The starting design is an antibody Fv modelled against a BrnT family toxin from Paracoccaceae. It sits mainly on its third heavy-chain loop, CDR-H3, which lays hydrophobic side chains across the target's strands and C-terminal helix.

Target: MNTFECDKAKAKSNFEKHNLKFTDAARGIKAGFALTAKSPLSDEHDEERNLSIIGRAGRRAMVAIWTPRGGNVRLISVRHARDKEQEAFDAYIRQTN

Starting design: VH: EVQLVESGGGLVQPGGSLRLSCAASGFVNGVYSDHWVRQAPGKGLEWVASIRYYDGKTSYADSVKGRFTISADTSKNTAYLQMNSLRAEDTAVYYCARLEFSLNFNDFKLEKNMYWGQGTLVTVSS VL: DIQMTQSPSSLSASVGDRVTITCRASQSGKMSLAWYQQKPGKAPKLLIYSPSNLLSGVPSRFSGSRSGTDFTLTISSLQPEDFATYYCQQINFRSGPFTFGQGTKVEIK

Folding the sequences together gives this model.
Amino acid sequence: MNTFECDKAKAKSNFEKHNLKFTDAARGIKAGFALTAKSPLSDEHDEERNLSIIGRAGRRAMVAIWTPRGGNVRLISVRHARDKEQEAFDAYIRQTN
Amino acid sequence: EVQLVESGGGLVQPGGSLRLSCAASGFVNGVYSDHWVRQAPGKGLEWVASIRYYDGKTSYADSVKGRFTISADTSKNTAYLQMNSLRAEDTAVYYCARLEFSLNFNDFKLEKNMYWGQGTLVTVSS
Amino acid sequence: DIQMTQSPSSLSASVGDRVTITCRASQSGKMSLAWYQQKPGKAPKLLIYSPSNLLSGVPSRFSGSRSGTDFTLTISSLQPEDFATYYCQQINFRSGPFTFGQGTKVEIK
């Protein structure tokens, strides 16, 4: 299942700015391909915000900011990984072999 | 809170088959690998098989290659070990284990946690 | 396959002692190693993920190191709850095997 939630204008502007698709990020998160940092500020009045690092073959990883909506994913933004984030993902890949 | 529960063990004759299940509950969506580890009575730990969910990569101990298959159903949060052509030396308690990787939110350091089930006994005997 | 030879197979020690357990790989090369503790009737517990990364909640008296093909688990000051069997497990960057050592039983003297 590839459905996700987002602000469509934000998704469009995000693609124009970064050349990164929300659909690819959502797929990575929902399939369990993403290394995630869960926000410590989650409570019943604020939505949980997660940062996920999604690997891409031969390319810099992308980072998604998202919140859960039932069994689904609401994407807030997607960008390229910063060096520290890319290093964390590469370390994960090395350690799971 | 988080839990791994093995099932499917039992008594089977040599040459028979069993399918073990490892049902996971309480885990947040994360990156992990699942492992089967066995321990024969009075003996040490023996790694059997692993599956890495990132790319579905599987690995097997030489002692079980061609006879055992690890798989997973992510929609059920369950891993499986299909055991065929069973031999007396396969008699053991079979544990499932999950190595979970996450990031610390504050410093983005990689955190690792390891969870184990209670084990399920497989006895291969005439 | 890479064989992991763990030594000693057992040892006796007193509370407060420094304990060293060694795991030797049969081949040189790039690899990672994990250390586990197991108490009777319990599932194993991961202590160290290679070469020296302590898992959350593991006391700082546990440490890991590597020299060539020798990997070492050290307990700097043995405590009563540390009497257990310890296993190493080799991990490499290729797909398996993820072979365990034979175990080291640490007993009270």

All structures and binding outcomes here are computed, not measured. Binder residues carry H: or L: for the heavy or light chain, target residues have no prefix, and numbering is sequential along each chain. Each round edits the best design so far, called the parent.

In CDR-H3, H:F101 rests against Y92, Q95 and T96, and H:D107 grazes K84. In CDR-H1, H:G30 brushes G32 and A34. Does H:G30L/H:F101G/H:D107E tend to improve or spoil binding?

Prediction: It tends to spoil it. No reliable pose emerges. Losing an aromatic ring from the helix is a plausible cause, though the edits are not separated.

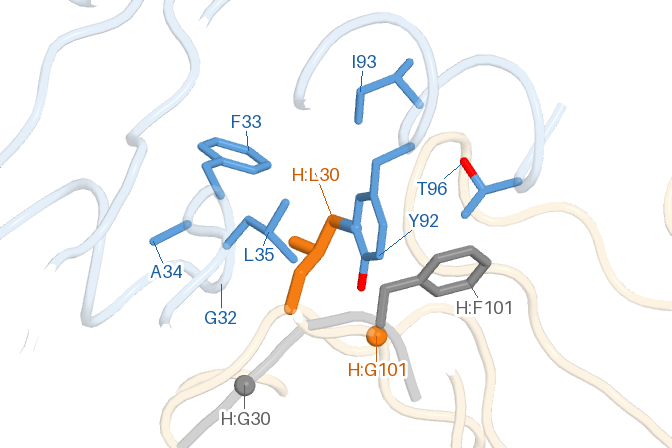
H:G30L/H:F101G near G32, A34, Y92 and T96, with old side chains gray, new ones orange and target residues blue. Each close-up shows one of several predicted models, with close polar atoms joined by dashes; a bond that most other predictions lack is treated as absent in the text.

With H:G30 only skimming G32 and A34, and H:D107 skimming K84, does H:G30W/H:D107W help or hurt?

Prediction: It hurts. The binder again cannot be placed with confidence. Both rounds replace H:G30, so the loop may need glycine's small size or backbone freedom.

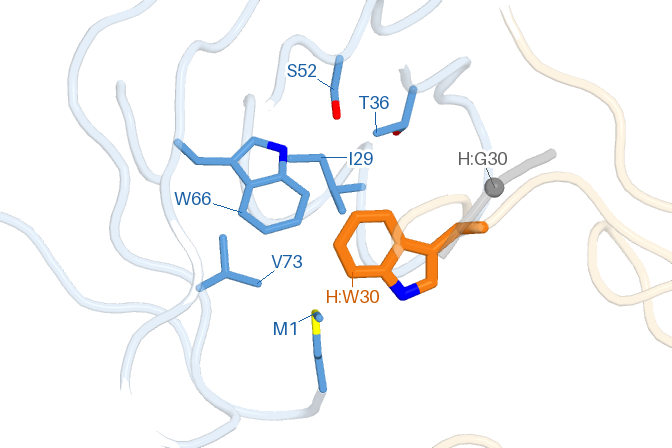
H:G30W beside I29, T36, W66 and V73.

H:R52 in CDR-H2 touches T96 and hydrogen-bonds to N97, while H:K112 in CDR-H3 hydrogen-bonds to Q95. How does H:R52Q/H:K112L compare with the parent in predicted affinity?

Prediction: It matches the parent closely and is not kept. Neither new residue holds a steady contact, while H:F108 picks up K84. The two lost hydrogen bonds may contribute little, as is common where water competes.

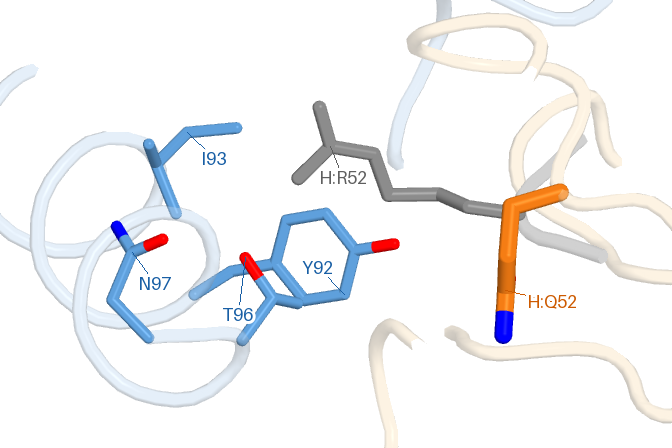
H:R52Q near T96 and N97.

H:V31 in CDR-H1 lies against A34 and Y92, and H:Y54 in CDR-H2 against F33 and I93. Does H:V31I/H:Y54S lose modelled affinity?

Prediction: No, it gains a great deal and becomes the parent. H:I31 adds F33 and L35 to valine's contacts, while H:S54 keeps only F33. H:N29 now meets I29 and makes a backbone hydrogen bond to T36, and H:R52 loses its earlier contacts. Isoleucine's extra carbon probably fills the hydrophobic patch better, and the smaller serine may let CDR-H1 settle closer, but neither edit is tested alone.

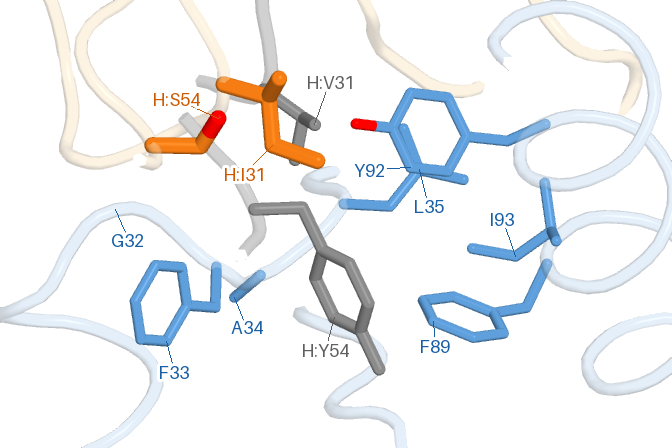
H:V31I/H:Y54S among F33, A34, L35, Y92 and I93.

H:I31 covers F33, A34, L35 and Y92, and H:F108 in CDR-H3 contacts L51 and E85. What consequence does H:I31L/H:F108V have for binding?

Prediction: Binding becomes stronger, and both edits carry forward. H:L31 keeps all four neighbours and adds a backbone-to-backbone hydrogen bond with A34. H:V108 touches K84 and E85, L:F93 gains Q95, and H:S54 leaves F33. A small shift in seating may underlie the gain.

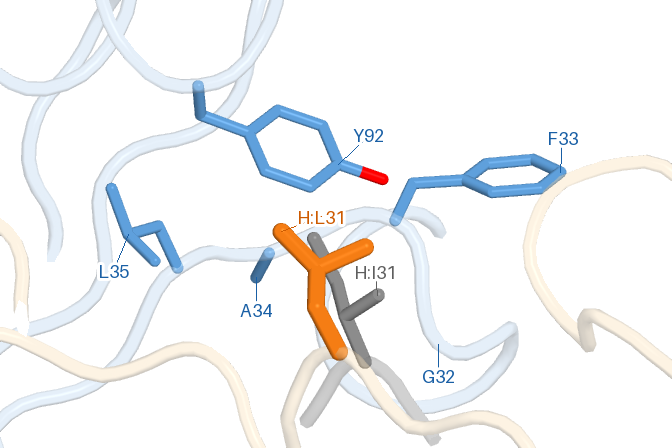
H:I31L against F33, A34, L35 and Y92.

H:L31 occupies that hydrophobic patch, and H:R52 now bonds to the backbone of T96. In CDR-L3, L:R94 lies along T96 and N97 and bonds to the backbone of the target's R94 and N97. Does H:L31T/H:R52L/L:R94Q tend to improve or spoil binding?

Prediction: It spoils it badly. H:T31 hydrogen-bonds to the G32 and A34 backbone and keeps Y92, but gives up F33 and L35. H:L52 scarcely reaches T96, L:Q94 only rests on N97, and H:N29 loses I29. Poorer hydrophobic cover and lost bonds to the target's tail probably both matter.

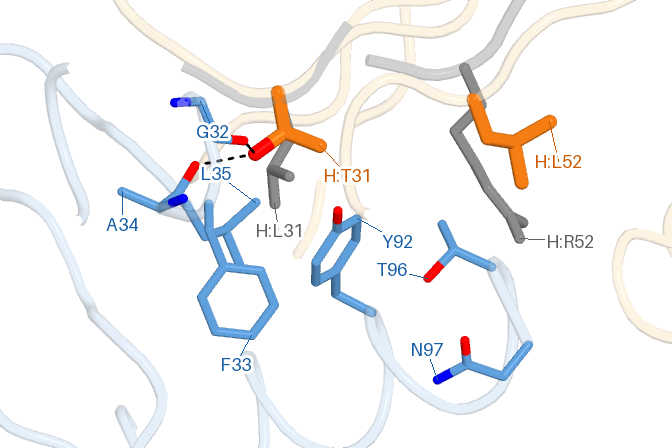
H:L31T/H:R52L with G32, A34, Y92 and T96.

H:L31 has its patch and its bond to A34, H:D55 in CDR-H2 has no stable contact, and L:F93 in CDR-L3 leans on Q95 and T96. Does H:L31I/H:D55N/L:F93Y help or hurt?

Prediction: It helps, and this becomes the parent. H:I31 keeps the patch without the A34 bond, H:N55 stays unengaged, and L:Y93 touches the same pair. H:V108 loses K84, and L:R94 its bond to the target's R94. These contacts do not explain the gain.

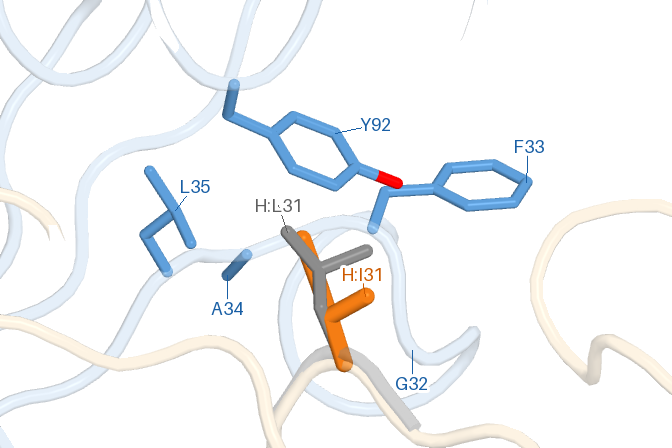
H:L31I beside F33, A34, L35 and Y92.

H:G30 lightly touches G32, A34 and T36, and H:S102 in CDR-H3 grazes L35 and T36. How does H:G30L/H:S102T compare with the parent in predicted affinity?

Prediction: It falls far short, with no dependable pose. Both positions border the target strand carrying T36, where added bulk may disturb the neighbouring backbone hydrogen bonds.

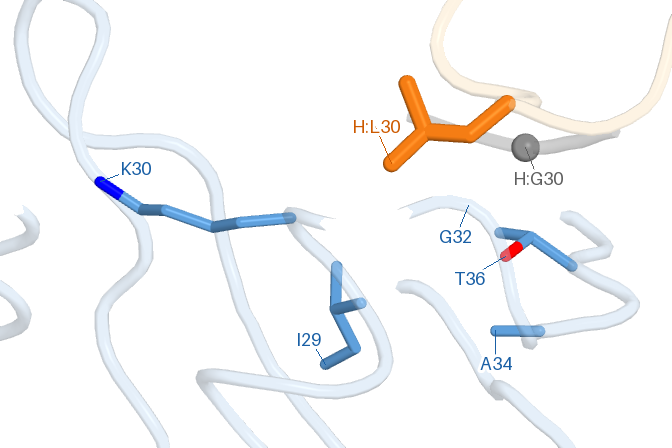
H:G30L near G32, A34 and T36.

H:V28 in CDR-H1 nestles against T36 and W66, H:V108 touches E85, and L:S32 in CDR-L1 makes no lasting contact. Does H:V28T/H:V108W/L:S32R lose modelled affinity?

Prediction: Yes, much is lost, and the pose is uncertain. A hydroxyl beside W66, a large indole near E85 or the added charge could each be responsible.

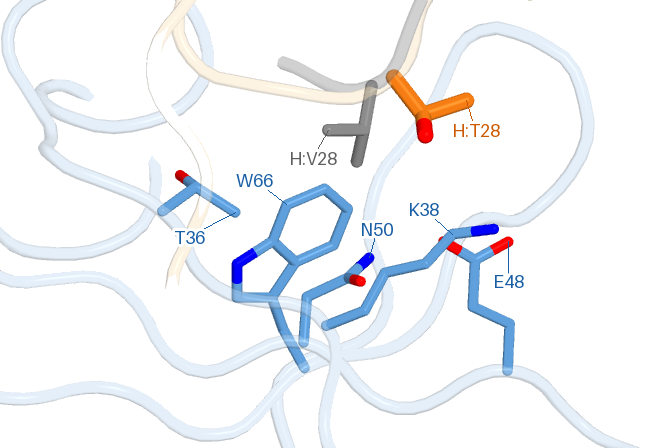
H:V28T, laid onto the parent's pose, near T36 and W66.

H:S102 brushes L35 and T36, while H:L110 in CDR-H3 bridges strand residue L35 and helix residues A91 and Y92. What does H:S102T/H:L110P do to binding?

Prediction: Binding becomes much weaker, and no trustworthy pose remains. Proline lacks leucine's reach and may distort the loop, though the threonine could also contribute.

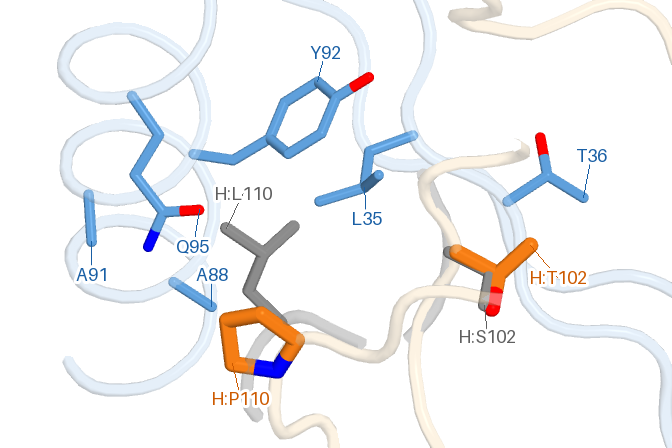
H:S102T/H:L110P with L35, T36, A91 and Y92.

H:S54 touches F33 in this parent, and H:F105 in CDR-H3 spreads over A37, K38, S39 and P40. Does H:S54L/H:F105S tend to improve or spoil binding?

Prediction: It spoils it severely, leaving the placement unresolved. Serine probably cannot replace the ring's broad contact, although H:S54L may share the blame.

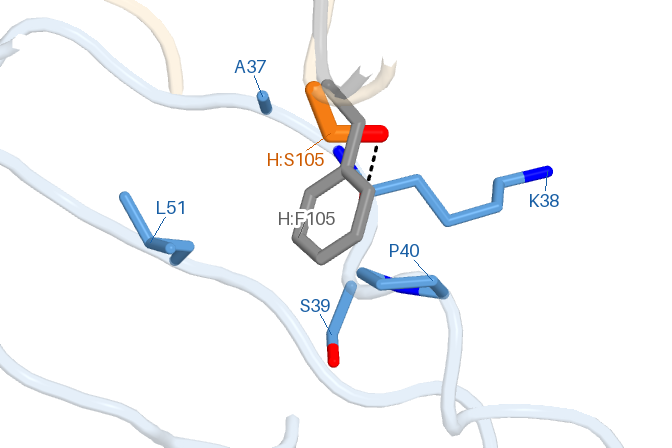
H:F105S facing A37, K38, S39 and P40.

Given that H:V28 contacts T36 and W66 and H:S102 skims L35 and T36, does H:V28T/H:S102T help or hurt?

Prediction: It hurts greatly. Both threonines merely graze T36, and H:L110 loses A91. One edit swaps a methyl for a hydroxyl and the other adds a methyl, suggesting a site sensitive to small changes in polarity or shape.

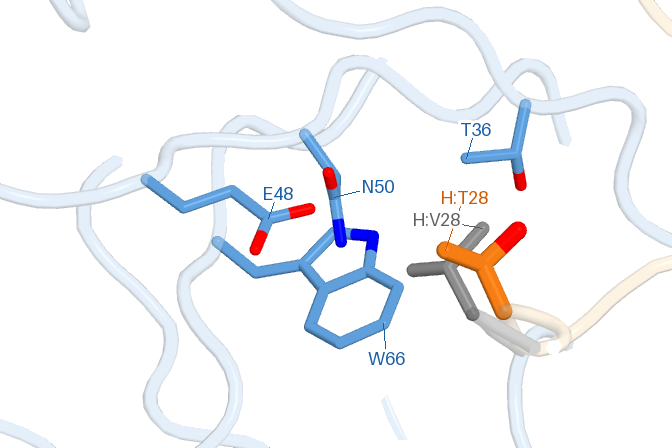
H:V28T beside T36, N50 and W66.

H:V28 sits on T36 and W66, and H:V108 on E85. How does H:V28T/H:V108W compare with the parent in expected affinity?

Prediction: It falls far below, without a convincing pose. The earlier loss with these edits therefore does not require L:S32R.

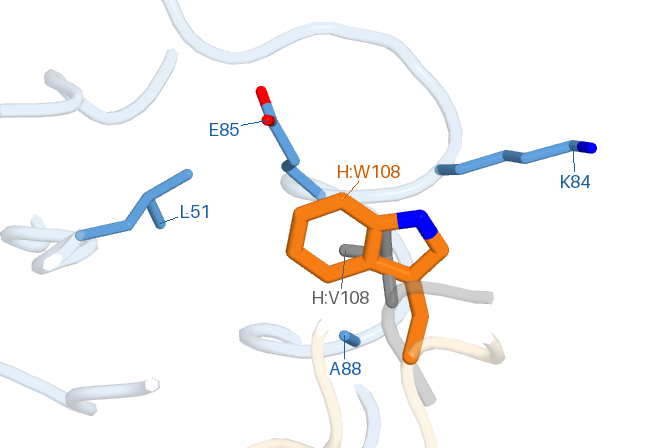
H:V108W near L51, K84, E85 and A88.

With H:S102 at the edge of L35 and T36, and H:V108 against E85, does H:S102T/H:V108W lose computed affinity?

Prediction: Yes, heavily, and no clear pose forms. Every variant carrying H:S102T fares poorly, though it never appears alone. Tryptophan may also fit badly, but earlier parents accommodate H:F108, so a ring as such is not excluded.

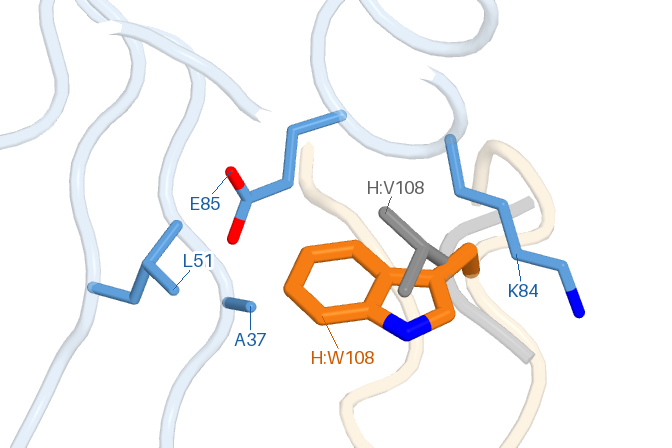
H:V108W with A37, L51, K84 and E85.

L:Y93 covers Q95 and T96, while L:R94 contacts T96 and N97 and bonds to the N97 backbone. What consequence does L:Y93L/L:R94Y have for binding?

Prediction: Binding becomes weaker. L:L93 only brushes Q95 and T96, L:Y94 hardly meets T96, and H:R52 loses its bond to T96. The target's tail seems to suit a flat ring followed by a long hydrogen-bond donor.

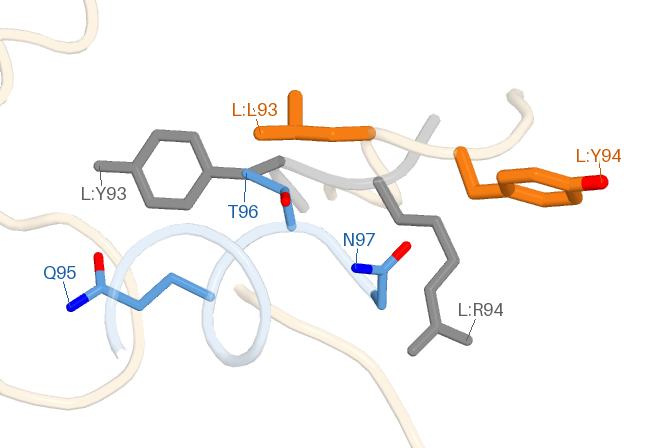
L:Y93L/L:R94Y alongside Q95, T96 and N97.

H:N29 in CDR-H1 touches I29 and W66 and makes its backbone bond to T36. H:Y53 in CDR-H2 grazes A31, and L:Y93 lies on Q95 and T96. Does H:N29M/H:Y53K/L:Y93L tend to improve or spoil binding?

Prediction: It spoils it markedly. H:M29 adds V73 but loses the T36 bond, and H:K53 meets G32. L:L93 keeps only Q95, and L:R94 lets go of N97. The new packing apparently fails to repay the lost hydrogen bonds.

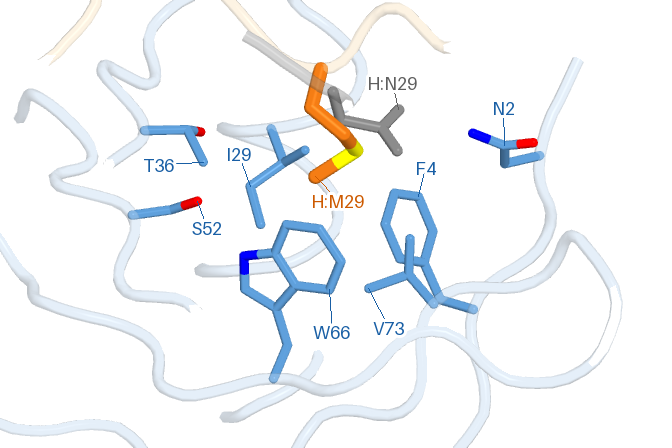
H:N29M among I29, T36, W66 and V73.

The best design overall comes from the seventh round and carries H:V31I/H:Y54S/H:D55N/H:F108V/L:F93Y. It is predicted to bind far better than the start, with a confidently modelled interface.

Final design: VH: EVQLVESGGGLVQPGGSLRLSCAASGFVNGIYSDHWVRQAPGKGLEWVASIRYSNGKTSYADSVKGRFTISADTSKNTAYLQMNSLRAEDTAVYYCARLEFSLNFNDVKLEKNMYWGQGTLVTVSS VL: DIQMTQSPSSLSASVGDRVTITCRASQSGKMSLAWYQQKPGKAPKLLIYSPSNLLSGVPSRFSGSRSGTDFTLTISSLQPEDFATYYCQQINYRSGPFTFGQGTKVEIK

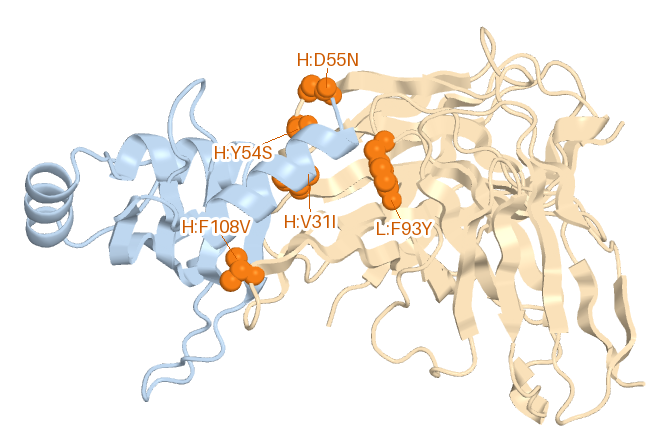
The final complex, with the target pale blue, the binder pale orange and side chains that differ from the start as orange spheres.

What does this target want from a binder? The predictions favor hydrophobic cover where its strands meet the helix: isoleucine or leucine at H:31, leucines at H:103 and H:110, and aromatic rings at H:101 and H:105. They also favor nonpolar H:V28 against W66, backbone hydrogen bonds to T36 from H:N29 and H:L103, and an aromatic L:93 with L:R94 at the target's tail. Smaller residues at H:54 and H:108 accompany predicted gains.

Because every round combines edits, the cautions are inferences. The predictions argue against enlarging H:G30 or H:S102, putting threonine at H:28 or H:31, stripping the rings from H:101, H:105 or L:93, and placing tryptophan at H:108 or proline at H:110.